The site on this DUF4194 domain-containing protein from Bacteroidota posed a problem of mixed chemistry. Its helices presented leucine, isoleucine and tyrosine side chains among acidic and other polar groups, so a binder had to cover greasy surface without stranding charges or hydrogen-bonding partners. All structures and outcomes described here were predicted by computation, and none was measured.

Target sequence: MENANANYPFLNSEQATKYFADADIALKQGRHIQDFGTDIRLFSFIDEFYDKGLEDYYKQFFGMNLVSDKSDNGKFYYLDFPDDGKGKFGKENRSKELEDDKVIFAILFLNLYKERFFEQKEFTWQELEQIFKEGEHKELWQNILFSKVKQNYTPREEQEVKDKVRRILSDFEKLGWIVFKNQEEIQFEVLPSIERISKLYGDVIDNLESIEEYLNNEQLS

Starting binder sequence: MTKKERLMRMFDERGEESRDRRISQMYFLAYQAVENSPDDPDEDVDDIRQKIKALFEFFKKILRI

Here is the predicted structure of the unmutated complex.
């Protein structure tokens, strides 16, 4: 058998001794690692060794793709898991699929990220609340968040929704899609890695058109 | 069963039958978008259809790059 370090040169580096375990754990937990904040050193390690055995390591031993991806505003890395969970981390170990009720929030945050084309991508609870209550799709948001569309909600209902959204944002922070500036008050920045949502859902557009055509055809029949 | 209830049942069934989880999630969102909508007696899933179309146009606008 060939020398493993010859096939996986990153194993010979001092940086692997310091950063590989932490990078590996974060990637396997579904985190998108970019050149920002506390991830700077993990990013530098992954970026330097991507072509020096790291990509091949994940493919060869786990059946996973270490993806180098970028937005207009930066590069990021993540592990792409098989859709049916048949890699080494099958559905029992770790399939990092987005939960059904979180999909609409991921799409919202991608929209917010794109709307601030030349500005800081920082947002507040008050801005989210305005979208949920006064925005173009407010009935959808109120149905999802409050389980019922009403003109008025109690202070308790309002606080429960804020707590739910804070929890969703906390989960997205673990994925590297946002970072809190203030978790209690809900102040956060949306990170370039949110653009992965376009790759995850972009080709679904044709299926949306098929559903719309079905609805139209039943009218005509 | 009302026309709204039949439509919601169709979304639920097609979502469960879909092999592509992302398609299943789109049916879930369509279901959520209309669950609490009023039910109209005749051709009147019109409000429901418009809500679904508006939601999907919103998604298409955001997801296209």
């Amino acid at each position: 058998m060939e020398n493993a370090n010859a096939n996986y040169p990153f194993l010979n580096s001092e940086q692997a001794t310091k950063y590989f375990a932490d990078a590996d754990i974060a990637l396997k937990q579904g985190r998108h690692i970019q050149d920002f904040g506390t991830d700077i050193r993990l990013f530098s390690f992954i970026d330097e060794f991507y072509d020096k055995g790291l990509e091949d390591y994940y493919k060869q031993f786990f059946g996973m793709n270490l993806v180098s991806d970028k937005s207009d505003n930066g590069k990021f890395y993540y592990l792409d898991f098989p859709d049916d969970g048949k890699g080494k981390f099958g559905k029992e170990n770790r399939s990092k699929e987005l939960e059904d009720d979180k999909v609409i929030f991921a799409i919202l945050f991608l929209n917010l990220y794109k709307e601030r084309f030349f500005e800081q991508k920082e947002f507040t609870w008050q801005e989210l609340e305005q979208i949920f209550k006064e925005g173009e799709h407010k009935e959808l948001w109120q149905n999802i968040l409050f389980s019922k569309v009403k003109q008025n909600y109690t202070p308790r209902e309002e606080q429960e929704v804020k707590d739910k959204v804070r929890r969703i944002l906390s989960d997205f922070e673990k994925l590297g899609w946002i970072v809190f500036k203030n978790q209690e008050e809900i102040q956060f920045e949306v990170l370039p890695s949110i653009e992965r949502i376009s790759k995850l859902y972009g080709d679904v557009i044709d299926n949306l058109e098929s559903i719309e055509e079905y609805l139209n055809n039943e009218q005509l029949s | 069963m009302t026309k709204k209830e039949r439509l919601m049942r169709m979304f639920d069934e097609r979502g469960e039958e879909s092999r592509d989880r992302r398609i299943s999630q789109m049916y879930f969102l369509a279901y959520q978008a209309v669950e609490n909508s009023p039910d109209d007696p005749d051709e009147d899933v019109d409000d429901i259809r418009q809500k679904i179309k508006a939601l999907f146009e919103f998604f298409k606008k955001i997801l296209r790059i």

The binder had three helices and 65 residues, so every residue numbered higher belongs to the target. Its second and third helices supplied most of the starting contacts. Each round was compared with the baseline, the best design up to that point.

## Round 1: L55M/R64Q

With L55M/R64Q, predicted affinity stayed put, and the baseline stood. In the third helix, Met55 rested against the target's Leu140 as leucine had, a plausible exchange between similar hydrophobic side chains. Gln64 lost the hydrogen bond from the binder's backbone to Lys114 at no evident net cost.

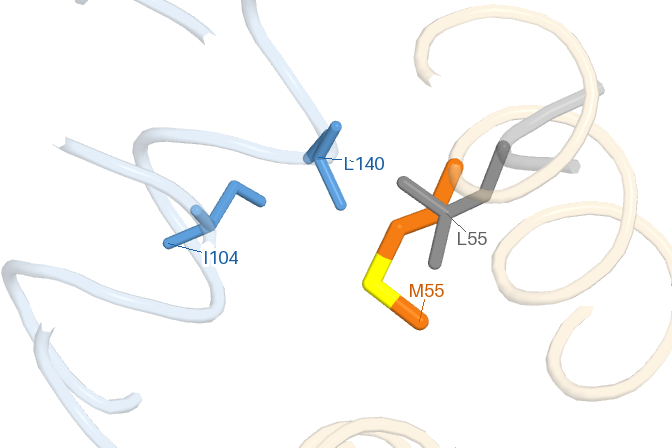
L55M beside the target's Ile104 and Leu140, with the old side chain gray, the new one orange and target residues blue. Dashes in these pictures mark polar contacts in a single prediction; a bond that most other predictions lack is treated as absent in the text.

## Round 2: F58R/I62F

Given F58R/I62F, the variant was expected to bind far less well than the baseline and was dropped. It could not be placed reliably on the target. Phe58 had lain against His137, and Ile62 against Ile107, Leu110 and Asn111. Either replacing a ring with a charge or crowding position 62 could have been responsible.

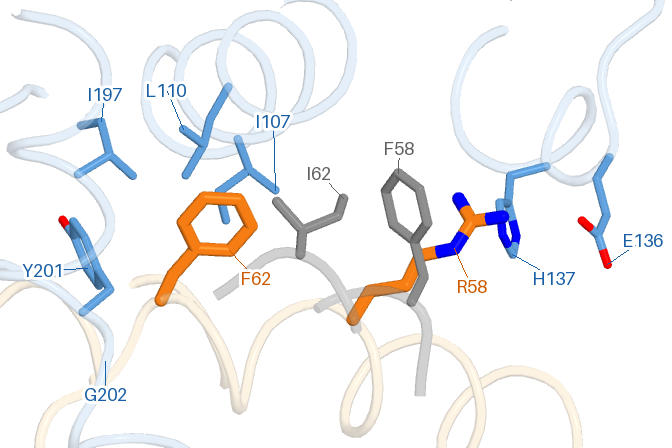
F58R/I62F laid onto the earlier design's pose, near the target's Ile107, Leu110 and His137.

## Round 3: I62R/L63A

For I62R/L63A, the computed effect on binding was strongly negative, and the pair was discarded. No dependable binding geometry emerged. Arginine brought length and charge to a largely hydrophobic spot, while alanine removed the side chain that had reached the target's Ile197 and Tyr201. Their effects could not be separated.

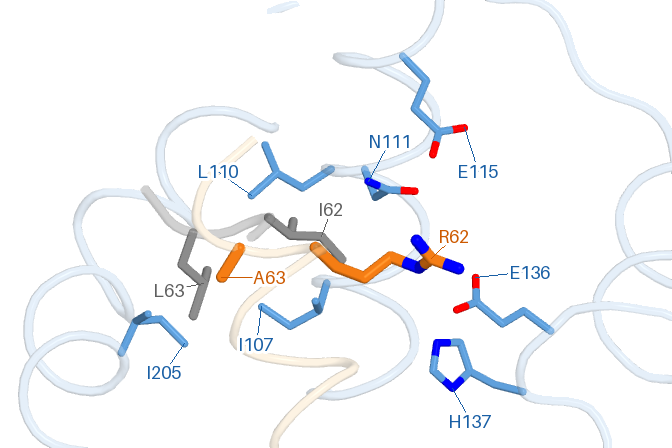
I62R/L63A with the target's Ile107, Leu110, Asn111 and Ile205.

## Round 4: R49N/A54Q

With R49N/A54Q, predicted affinity hardly moved, and neither substitution was kept. Arg49 had leaned on the target's Leu215 and hydrogen-bonded to its backbone, whereas the shorter asparagine only grazed it. Gln54 found no consistent partner where alanine had brushed His137. Arginine's bond therefore seemed dispensable, although a new contact between Phe58 and Leu140 may have compensated.

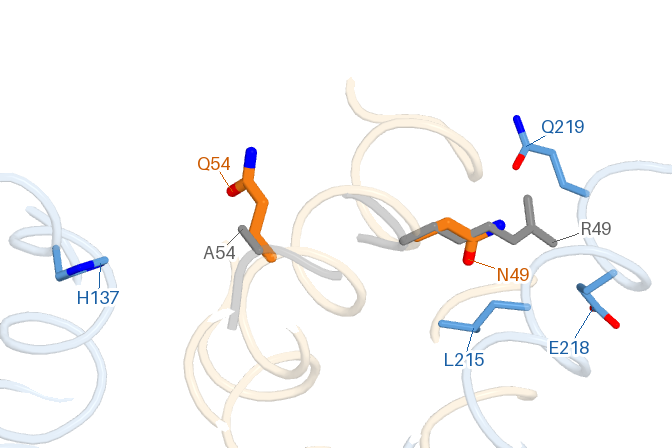
R49N/A54Q near the target's His137, Leu215 and Gln219.

## Round 5: F11Y/F58N

The F11Y/F58N variant was expected to fall far short of the baseline in binding and was set aside. Its position on the target was uncertain. Phe11, in the first helix, had only skimmed Ile211, while Asn58 removed the ring beside His137. Together with round 2, this suggested a need for hydrophobic bulk at 58, though neither round isolated it.

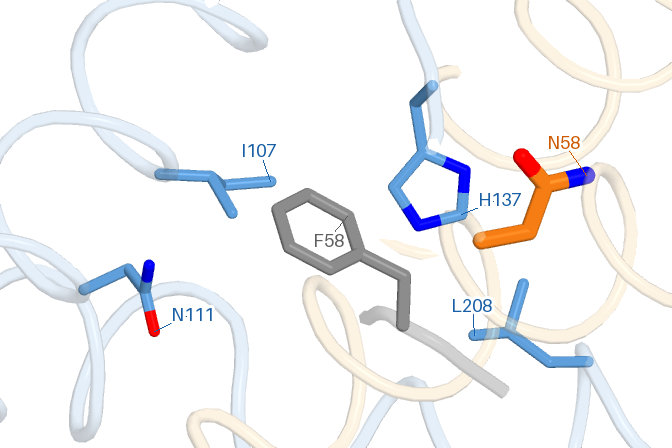
F58N laid onto the earlier design's pose, among the target's Ile107, Asn111 and His137.

## Round 6: Q25K/R49F

Q25K/R49F was computed to be highly unfavorable for binding and was rejected. The model gave no trustworthy complex. Gln25, in the second helix, had hydrogen-bonded to the target's Asp100, Tyr201 and Leu98 backbone. Lysine cannot both donate and accept as an amide does, so it probably disrupted that network. Position 49 had tolerated asparagine, but phenylalanine there remained a possible contributor.

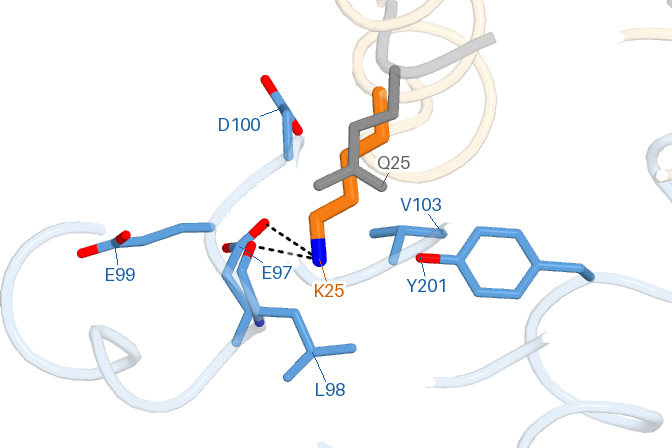
Q25K near the target's Leu98, Asp100, Val103 and Tyr201.

## Round 7: F59L/R64L

After F59L/R64L, modelled affinity was essentially unchanged, so the baseline remained. Phe59 had spanned the target's Ile104, Ile107 and Leu208, while leucine retained only Ile107. Leu64 had no lasting contact with the target. Despite its hydrophobic surroundings, the ring at 59 appeared replaceable.

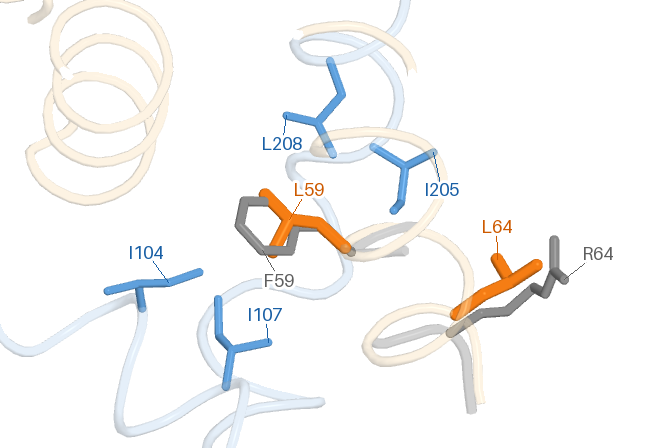
F59L/R64L with the target's Ile104, Ile107, Ile205 and Leu208.

## Round 8: E57H/I62W

Given E57H/I62W, expected binding fell far below the baseline, and the variant was abandoned. It had no well-defined placement. Histidine removed a negative charge near the target's Glu212, which should have been harmless in electrostatic terms. Tryptophan was the likelier cause, since phenylalanine and arginine at 62 had accompanied the same result, suggesting limited room beside Ile107, Leu110 and Asn111.

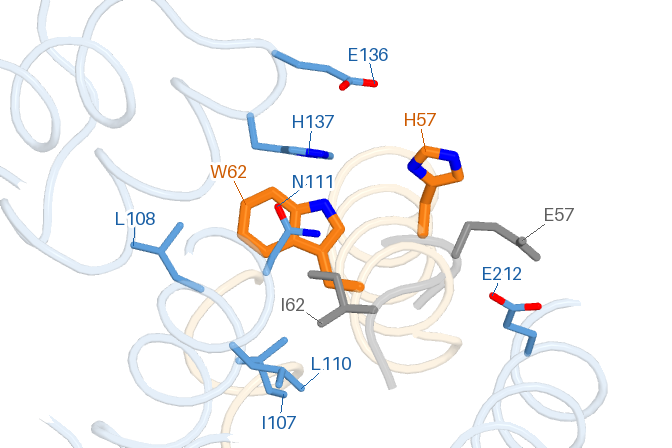
E57H/I62W with the target's Ile107, Leu110, Asn111 and Glu212.

## Round 9: R49E/I62T

For R49E/I62T, the computed effect on binding was positive, and this became the baseline. Thr62 kept isoleucine's contacts and the backbone bond to Lys114, while adding a hydrogen bond to the target's Asn111. A small branched side chain with a hydroxyl plausibly suited this partly polar spot. Glu49 gave up the bond to Leu215, while Phe58 gained contact with Ile107. Threonine offered the clearer explanation but was not tested alone.

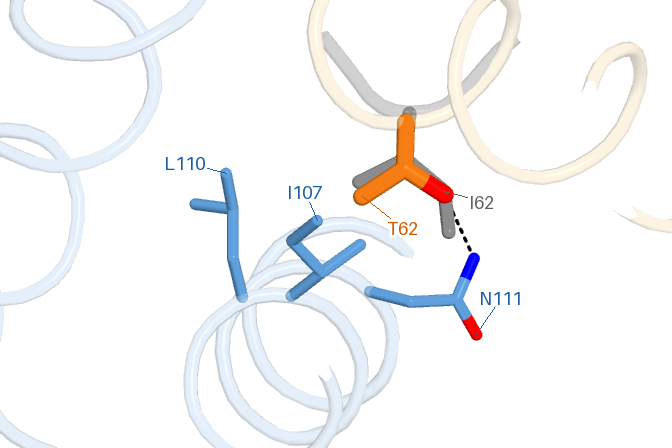
I62T against the target's Ile107, Leu110 and Asn111.

## Round 10: L55F/K60S

With L55F/K60S, predicted affinity decreased, and the pair was not retained. Phe55 added the target's Ile104 to the existing Leu140 contact. Serine, however, lost Lys60's salt bridge to Glu212 and most of its reach across Ile205, Leu208 and Glu209. Lysine's hydrocarbon stem and charged tip had matched both kinds of surface, so their loss probably outweighed any benefit from the ring.

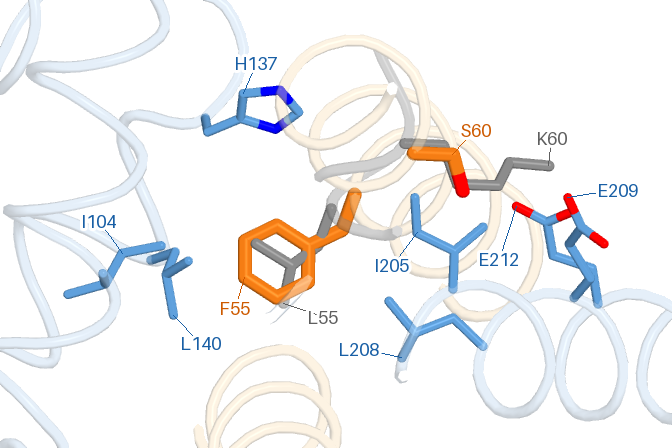
L55F/K60S with the target's Ile104, Leu140, Ile205, Leu208 and Glu212.

## Round 11: R22K/M26W

The R22K/M26W variant was expected to bind much more weakly than the baseline and was dropped. In the second helix, Lys22 preserved arginine's salt bridge to the target's Asp203 and its bond to the Leu200 backbone. Trp26 kept Val204 and Leu208 but lost Ile107 and Tyr201, and Gln25 and Phe59 also shed contacts. The rigid indole probably fitted poorly where flexible methionine had nestled.

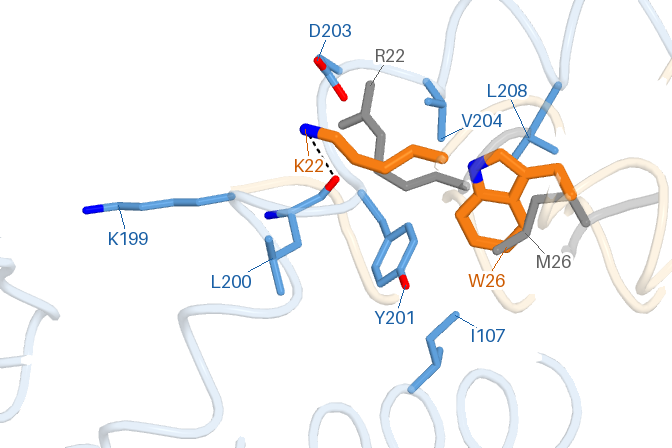
R22K/M26W with the target's Ile107, Tyr201, Asp203, Val204 and Leu208.

## Round 12: A33M/R64V

A33M/R64V was computed to be unfavorable for binding, leaving the baseline in place. Met33, in the second helix, reached the target's Leu140, which alanine had only brushed. Val64 kept the backbone bond to Lys114 and added contact with Ile205. These contacts did not explain the decline.

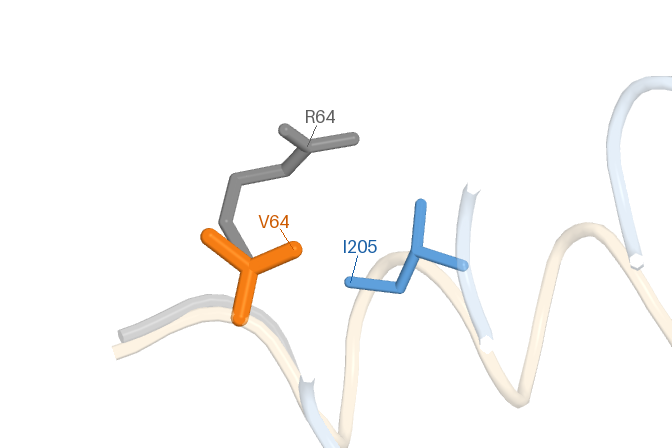
R64V beside the target's Ile205.

## Round 13: R22Y/F59A

With R22Y/F59A, predicted affinity held about level, and the pair was not adopted. Tyr22 lay against the target's Leu200 and Tyr201 without arginine's hydrogen bond or Asp203 salt bridge. Ala59 surrendered nearly all the ring's contacts. Neither original side chain seemed essential, although gains by Gln25 and Phe28 may have offset the losses.

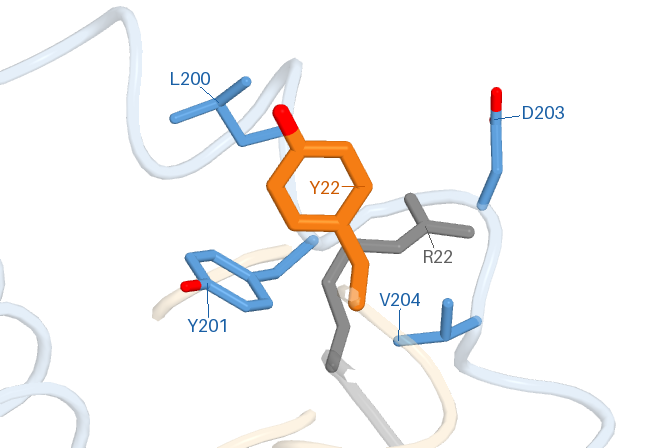
R22Y near the target's Leu200, Tyr201, Asp203 and Val204.

## Round 14: K51L/A54E

Given K51L/A54E, the variant was expected to surpass the baseline in binding, and it took over that role. In the third helix, Leu51 traded a salt bridge with the target's Glu139 for contact with Leu140 and Asn143. Covering nonpolar surface may have been worth more than an ion pair competing with water. Glu54 only skimmed His137 and Leu140, and its share of the gain was unclear.

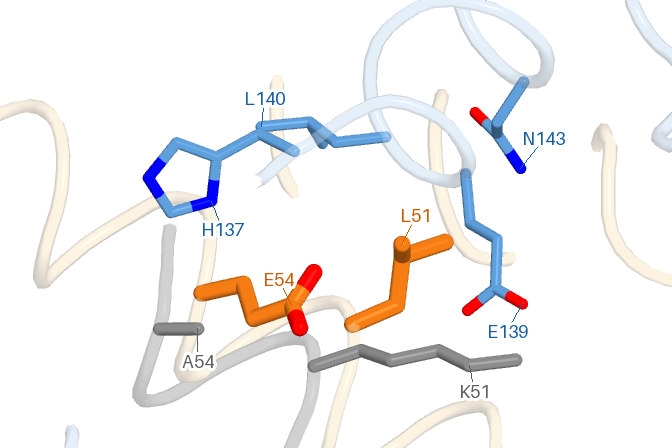
K51L/A54E with the target's His137, Glu139, Leu140 and Asn143.

## Round 15: R22Q/E49K

For R22Q/E49K, the computed effect on binding was favorable, and both substitutions entered the baseline. Gln22 kept only the contact with the target's Tyr201, giving up the Asp203 salt bridge. Lys49 restored a hydrogen bond to the Leu215 backbone and removed a negative charge near the target's acidic tail. The binder's Asn36 and Ser37 also gained contacts with Asn143, so the credit could not be assigned to one change.

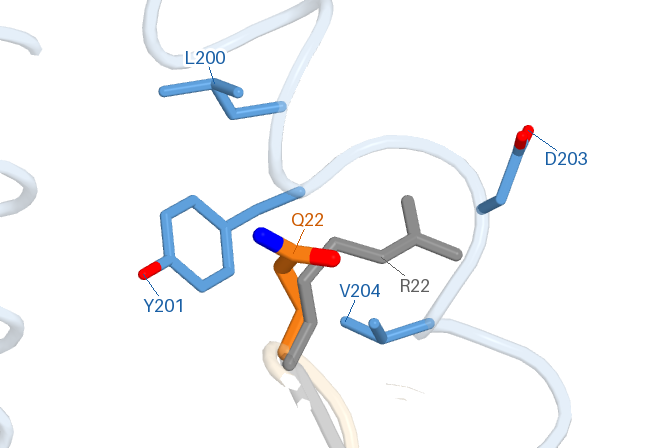
R22Q near the target's Leu200, Tyr201, Asp203 and Val204.

## Round 16: K49R/F56Y

With K49R/F56Y, modelled affinity declined, and the baseline was kept. Arg49 added bonds to the target's Tyr214. Tyr56 retained Leu208, Ile211 and Glu212, gained Ile205 and Leu215, and hydrogen-bonded to Glu212. Meanwhile, Lys53 lost its bond to Asn216, and Leu51 and Lys60 lost contacts. A hydroxyl in hydrophobic surroundings may have carried a cost, but the contacts gave no clear explanation.

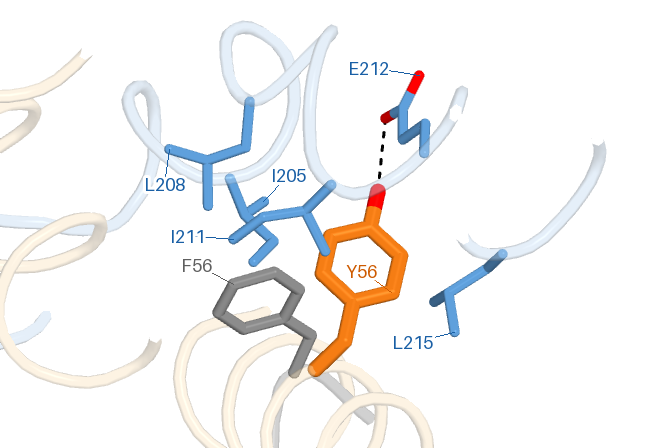
F56Y among the target's Ile205, Leu208, Ile211, Glu212 and Leu215.

## Round 17: F28Y/E57Q

The F28Y/E57Q variant was expected to roughly equal the baseline in binding and was not carried forward. Tyr28, in the second helix, lay against the target's Asp100 and Asp101 just as phenylalanine had. Gln57 removed the like-charge pairing with Glu212 without evident benefit, suggesting that this repulsion was minor.

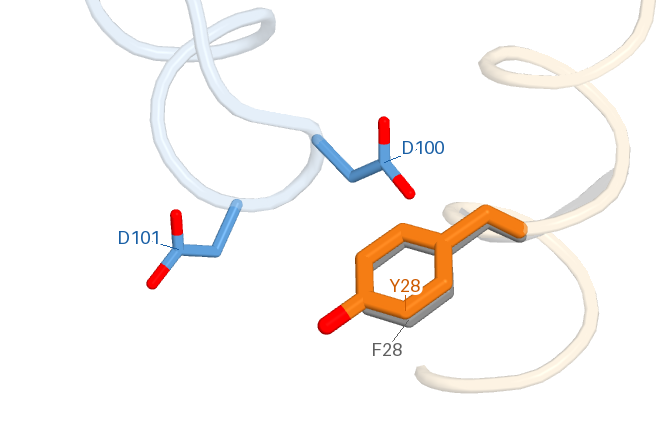
F28Y beside the target's Asp100 and Asp101.

## The resulting design

The best design came from round 15 and differed from the start by R22Q/R49K/K51L/A54E/I62T. It was predicted to bind far better than the starting binder, with a confidently modelled interface.

Final binder sequence: MTKKERLMRMFDERGEESRDRQISQMYFLAYQAVENSPDDPDEDVDDIKQLIKELFEFFKKTLRI

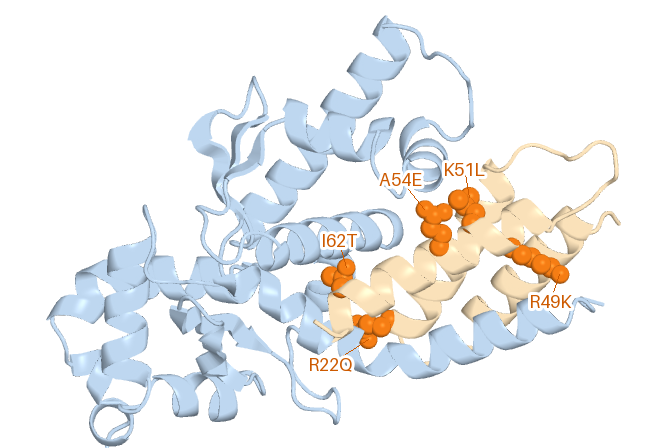
The final complex, with the target pale blue, the binder pale orange and side chains that differ from the start shown as orange spheres.

## What the target favored

The predictions favored a hydrophobic center with well-placed polar partners, though all the evidence came from paired substitutions. Flexible Met26 covered the target's Tyr201, Val204 and Leu208, while Phe56 met Leu208 and Ile211, and Leu63 met Ile107, Tyr201 and Ile205. Phe58 finished in a broad pocket that included Ile104, Ile107, His137 and Trp141. Leucines at 51 and 55 covered Leu140.

The favored polar groups were an amide at 25 for Asp100 and Tyr201, a small hydroxyl-bearing residue at 62 for Asn111, and lysine at 60 for Glu212. Lysine at 49 and glutamate at 54, which finally hydrogen-bonded to His137, also belonged to the best design. Positions 22, 28, 57 and 59 appeared more permissive.

The predictions argued against large side chains at 62, tryptophan at 26, polar replacements at 58, lysine at 25, and shortening 60 or 63. Extra contacts and salt bridges were not in themselves reliable signs of better predicted binding.